The target is a glutaredoxin domain-containing protein from Nitrospinota.

Target sequence: MTINIEILTKKDCCLCDDAKAIVERVLPDYHATLTLTDIESDPVLFESYKKRIPVVRINGEESFVYKTHETTLRKKLDKLV

Starting minibinder sequence: SDDKKELKRIYKQLLKQKKKLEKKLKKAGGDKKDYIEKLLKALKGDLMEAEEQMDDPDPEILEELKKMRKKVRKVLNA

Modelled complex:
Amino acid sequence: MTINIEILTKKDCCLCDDAKAIVERVLPDYHATLTLTDIESDPVLFESYKKRIPVVRINGEESFVYKTHETTLRKKLDKLV
Amino acid sequence: SDDKKELKRIYKQLLKQKKKLEKKLKKAGGDKKDYIEKLLKALKGDLMEAEEQMDDPDPEILEELKKMRKKVRKVLNA
Repeated sequence: MTINIEILTKKDCCLCDDAKAIVERVLPDYHATLTLTDIESDPVLFESYKKRIPVVRINGEESFVYKTHETTLRKKLDKLV
Repeated sequence: SDDKKELKRIYKQLLKQKKKLEKKLKKAGGDKKDYIEKLLKALKGDLMEAEEQMDDPDPEILEELKKMRKKVRKVLNA
């Protein structure tokens, strides 16, 4: 029932901040949780994603890379309700 | 539809601009390099979403591509 949104992120990442802002604006309209995953917390994660962030996952499925588009995000979440 | 045709046209324009921006990145240094790298990532994000929506685009993606085209033109002309 609960939608899980995860953002792979790091410090000092303007695109990551933009994605977070959009997700936080959308989140209250759904039964959804947000998890921020710091890629700097795990060397394997960092090497895999250091040039490919932010990544936004919805229920484990990669939905956006680099930019999050609000209307598309809402459309994807609406399909899960 | 007109939106699908327009999206394809702008998408092709942005692919050409991406190549030019990549060349500019190779010659850039300092703060300009950081800005171009950020812009290239944002451009890649818009292109990836446009590819996914190509057959039935939302108006938002078309507007985002138009905004990106303007931003990249400013950088290439600077």

Every structure and outcome here is a computed prediction, and none has been checked by experiment.

Is K38D/K41R/E60R an upgrade? In the starting binder, the first template, K38 touches target C14 and L15, K41 touches target L15 and Y66, and E60 meets target H69 and hydrogen-bonds to T71.

Prediction: No, more of a sidegrade, so the template stays. Binder D38 only grazes its neighbors, R41 keeps the lysine's contacts, and R60 rests on target T71 without hydrogen bonds. These losses do not explain the even result.

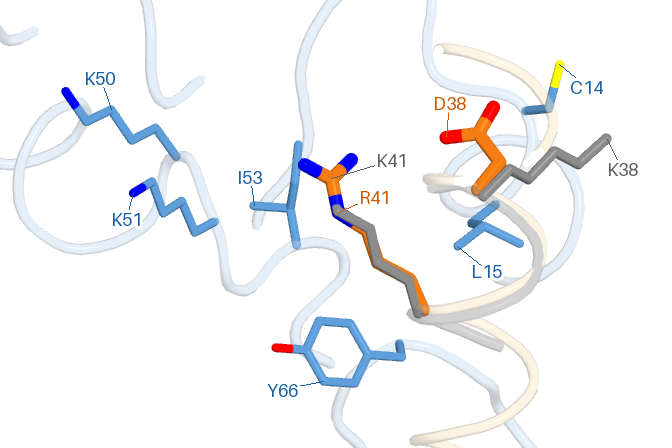
K41R and K38D near target C14, L15 and Y66, with old side chains gray, new ones orange and target residues blue. In every panel, a dashed line is a polar contact in that particular model; the text counts only contacts that most of the models share.

What's the likely effect of K38I/D46P/E49Q? Binder K38 lies against target C14 and L15, D46 forms a salt bridge with target K67 and a hydrogen bond with H69, and E49 touches target H69 and T72.

Prediction: Likely a large loss in binding. No reliable complex emerges. Proline may disrupt the binder's second helix while removing D46's polar contacts, though no swap is isolated.

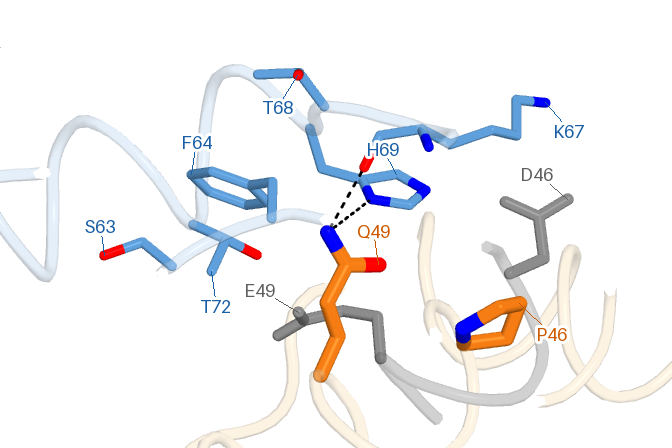
E49Q and D46P near target K67, H69 and T72.

Is the Q53K variant worth synthesizing if my goal is tighter binding? Binder Q53, in the second helix, hydrogen-bonds to target T72.

Prediction: No, it probably binds worse. Lysine keeps that bond and adds packing on the same threonine, so the contacts leave the decline unexplained.

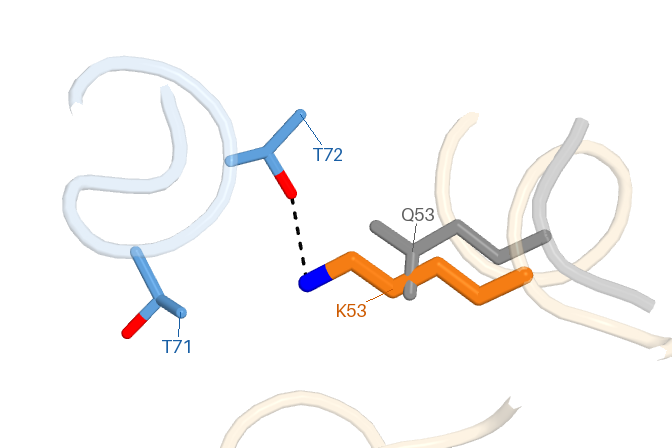
Q53K near target T71 and T72.

Is the D46T/E64Y variant predicted to be the better binder here? Both original binder residues form salt bridges with target K67 and contact H69.

Prediction: No, predicted far worse. The binder finds no convincing placement, perhaps because target K67 loses both acidic partners at once.

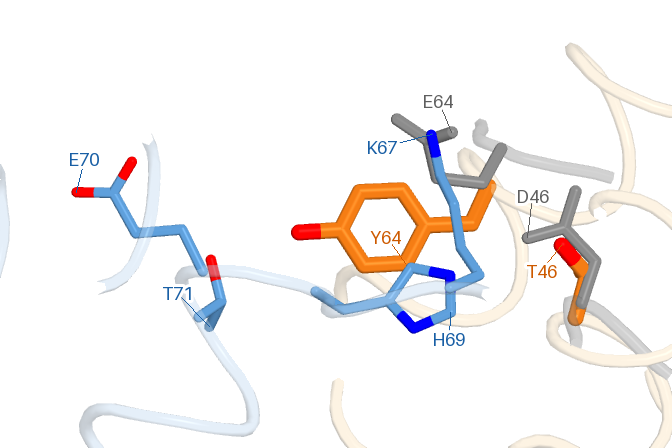
E64Y and D46T near target K67 and H69.

Would ordering K41I/D46F/E60Y give me a better binder than I have now? Binder K41 touches target L15 and Y66, D46 pairs with target K67, and E60 hydrogen-bonds to target T71.

Prediction: No, a much worse binder is expected. Its position on the target is uncertain. Trading three charged side chains for largely nonpolar ones probably sacrifices useful polar contacts.

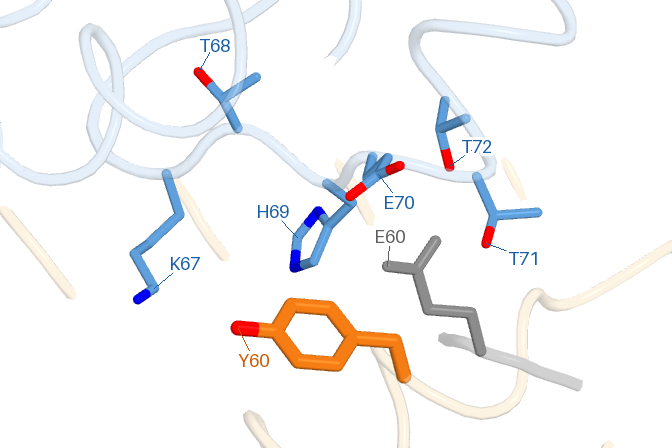
E60Y near target H69, E70, T71 and T72.

Does I61Y make the binder–target association less stable? Binder I61, in the third helix, rests against target H69.

Prediction: Yes, the modelled association becomes less stable. Tyrosine still meets that histidine, but binder E64 loses target K67 and H69, and binder E60 packs less against target T71. The larger ring may displace its neighbors.

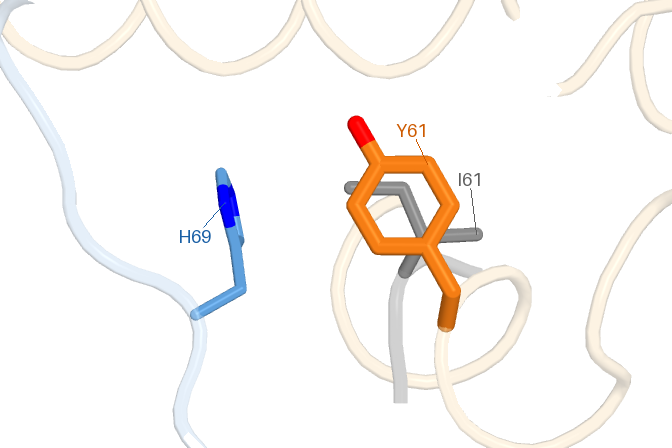
I61Y beside target H69.

Is E64R an upgrade? Binder E64 forms a salt bridge with target K67 and touches H69.

Prediction: No, a large downgrade. No dependable bound structure results, plausibly because arginine brings a bulky positive group up against target K67.

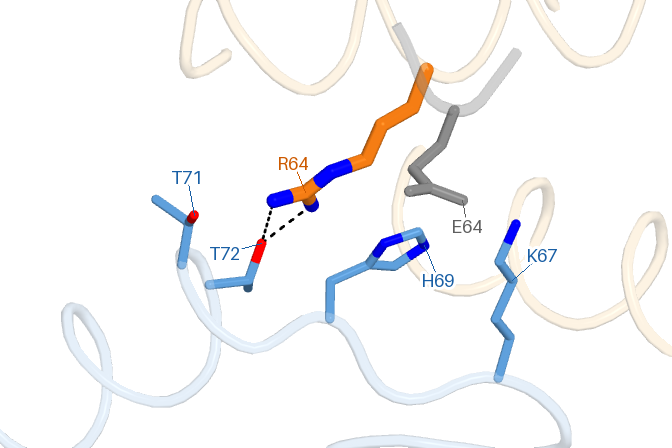
E64R near target K67 and H69.

What's the likely effect of A42K/D46Y/E49Q? Binder A42 grazes target L15 and K67, D46 bonds with target K67 and H69, and E49 meets target H69 and T72.

Prediction: Likely a large loss in binding. The complex is too uncertain to read contacts from. Removing two acids and adding a lysine may suit target K67's surroundings poorly.

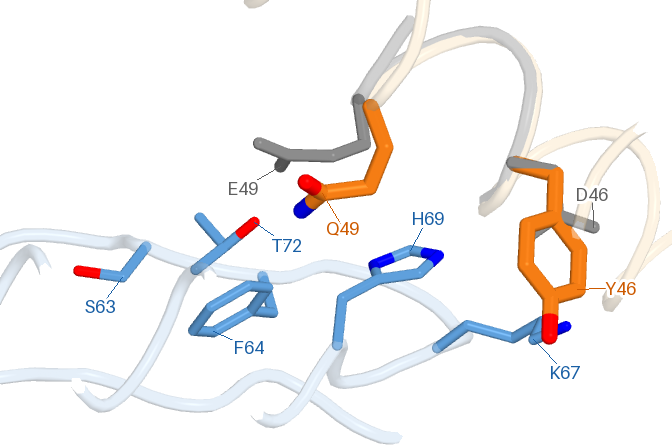
E49Q and D46Y, laid onto the template's pose, near target K67, H69 and T72.

Is the K38Y variant worth synthesizing if my goal is tighter binding? Binder K38, in the second helix, leans on target C14 and L15.

Prediction: Yes, likely worth it, and it becomes the template. Tyrosine keeps both contacts and hydrogen-bonds to target D18. Its ring probably suits the nonpolar patch while its hydroxyl reaches the acid.

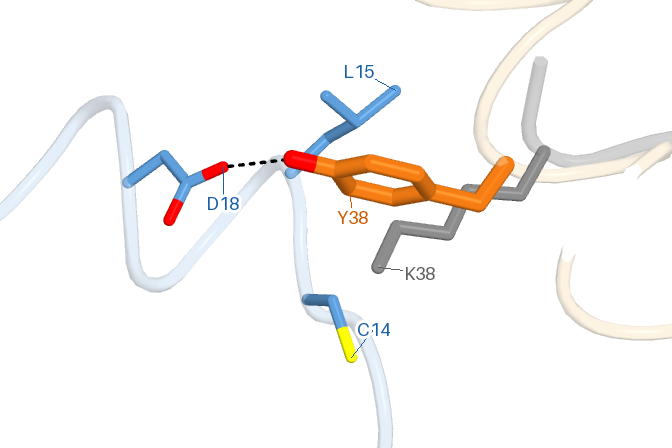
K38Y near target C14, L15 and D18.

Is the K44M/M48R/E64A variant predicted to be the better binder here? Binder K44 touches target Y66, M48 touches target V65 and Y66, and E64 pairs with target K67.

Prediction: Yes, predicted better, and all three swaps join the template. Binder M44 stays on target Y66, R48 touches target V65 and hydrogen-bonds to the S63 backbone, and A64 only brushes target H69. Binder E60 gains packing on target H69 and a bond to the E70 backbone, while binder Y38 loses its hydrogen bond. No swap can be credited alone, but position 64's salt bridge appears dispensable.

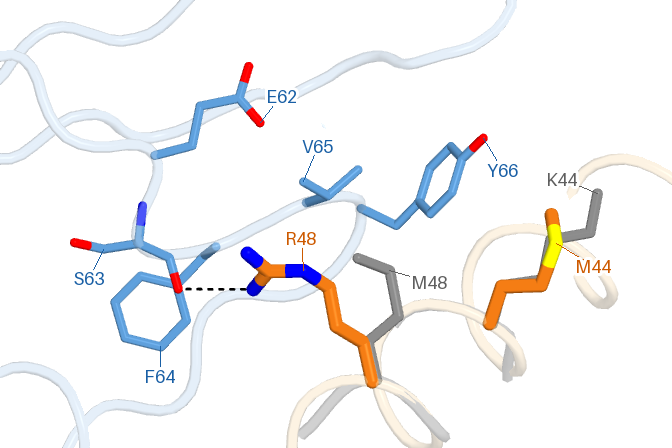
M48R and K44M near target S63, V65 and Y66.

Would ordering Y38F/Q53H/M68Q give me a better binder than I have now? Binder Y38 covers target C14 and L15, Q53 hydrogen-bonds to target T72, and M68 grazes target K67.

Prediction: No, a much worse binder is expected. Binder F38 loses target C14, Q68 remains marginal, and neither H53 nor E60 hydrogen-bonds to target T72. Those lost bonds may outweigh a new salt bridge from binder E52 to target K76.

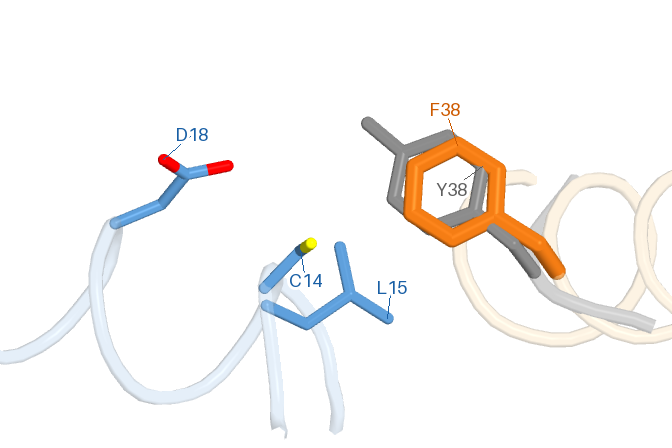
Y38F near target C14, L15 and D18.

Does Q53H alone make the binder–target association less stable? It replaces the binder amide that hydrogen-bonds to target T72.

Prediction: Yes, the computed association becomes far less stable. Histidine touches target T72 without bonding, binder E60 loses its bonds there too, and binder I61 leaves target H69. The stiffer ring may unsettle this whole polar cluster.

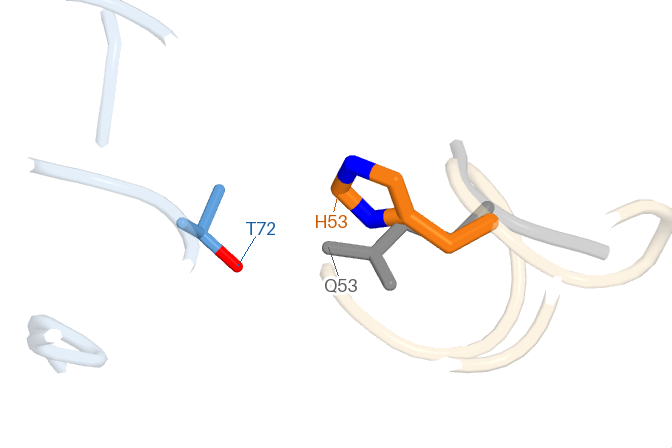
Q53H beside target T72.

Is D58S/A64W an upgrade? Binder D58, in a loop, forms a salt bridge with target K75, while A64 scarcely reaches target H69.

Prediction: No, a downgrade. Serine hardly contacts target K75. Tryptophan settles on target H69 and T71, while binder E60 loses its contacts with target H69 and E70, suggesting that the big ring crowds it.

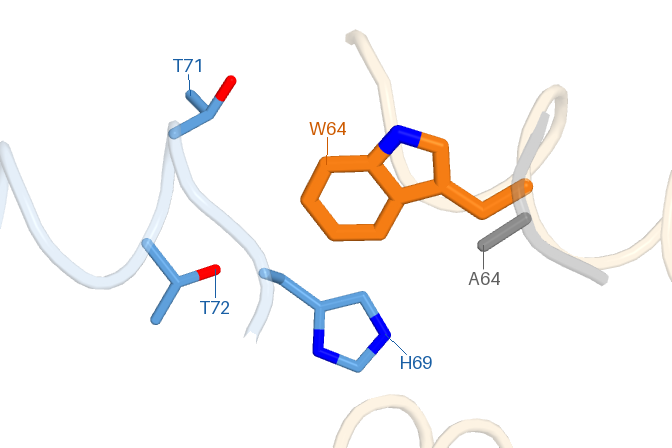
A64W near target H69, T71 and T72.

What's the likely effect of E60Y? Binder E60, early in the third helix, now hydrogen-bonds to the target backbone at E70, T71 and T72 and to both threonine side chains.

Prediction: Likely a large loss in binding. Tyrosine lies against target H69 and T71 but makes none of those bonds. A carboxylate probably caps the start of this target helix by accepting several hydrogen bonds, which a phenol cannot match.

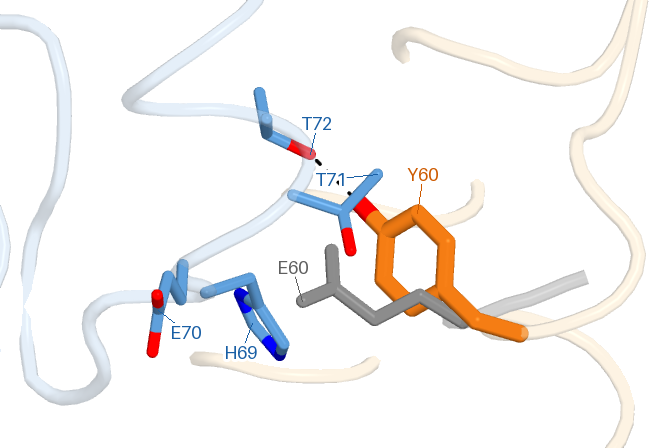
E60Y near target H69, E70, T71 and T72.

Is the A42D/E52Q/E60Q variant worth synthesizing if my goal is tighter binding? Binder A42 touches target K67, E52 has no lasting contact, and E60 bonds with target E70 through T72.

Prediction: No, it probably binds far worse. Binder D42 gains a salt bridge with target K67, Q52 grazes target S63, and Q60 merely touches target T71. The lost hydrogen bonds are a plausible cause, though the swaps came together.

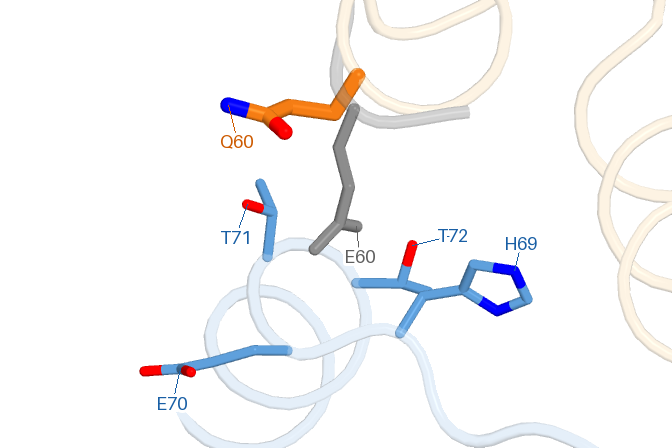
E60Q near target H69, E70, T71 and T72.

Is the D58T/M68I variant predicted to be the better binder here? Binder D58 pairs with target K75, and M68 only skims target K67.

Prediction: Yes, predicted better, and both swaps enter the template. Threonine rests against target K75 without a salt bridge, and isoleucine makes no steady target contact. The contacts do not account for the gain.

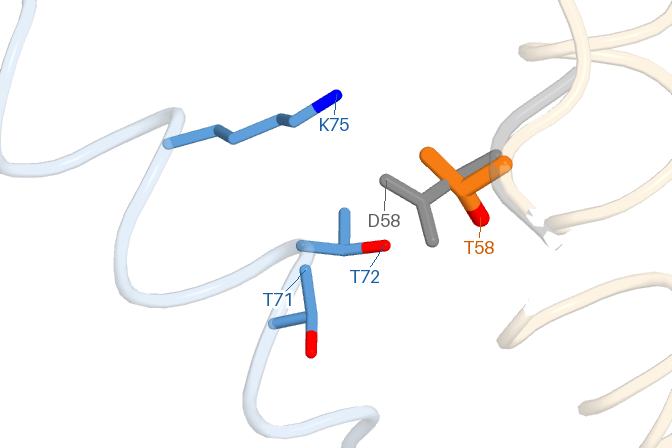
D58T near target T71, T72 and K75.

Which design comes out best overall? It carries K38Y/K44M/M48R/D58T/E64A/M68I, has a confidently modelled interface, and is predicted to bind far better than the start.

Final sequence: SDDKKELKRIYKQLLKQKKKLEKKLKKAGGDKKDYIEYLLKALMGDLREAEEQMDDPTPEILEALKKIRKKVRKVLNA

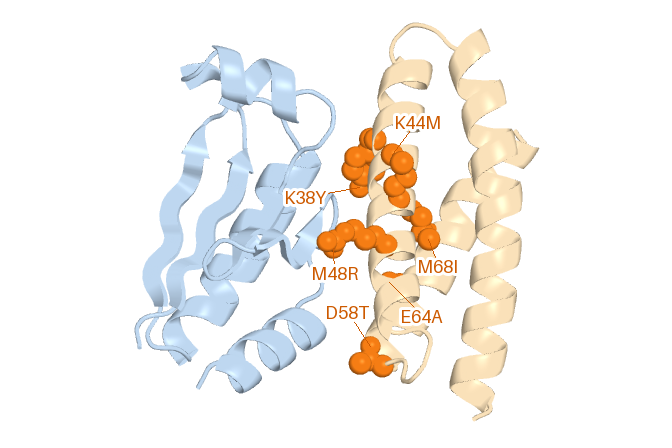
The final complex, with the target pale blue, the binder pale orange and side chains that differ from the start as orange spheres.

What does this target want from a binder? The predictions favor a polar core: binder E60 bonding with target E70 through T72, Q53 bonding with target T72, and I61 against target H69. Binder D46, facing target K67 and H69, also looks important, since every variant replacing it fares far worse, though always with other swaps. Around that core, they favor tyrosine at binder position 38 over target C14 and L15. Binder M44 on target Y66, R48 at the target S63 backbone and a small A64 are supported only as a group, and binder T58 and I68 only as a pair.

The predictions argue against lysine or histidine at binder position 53, tyrosine at 61, and arginine or probably large rings at 64. They also discourage replacing binder E60 once its full hydrogen-bond network has formed, although an early variant containing E60R holds even.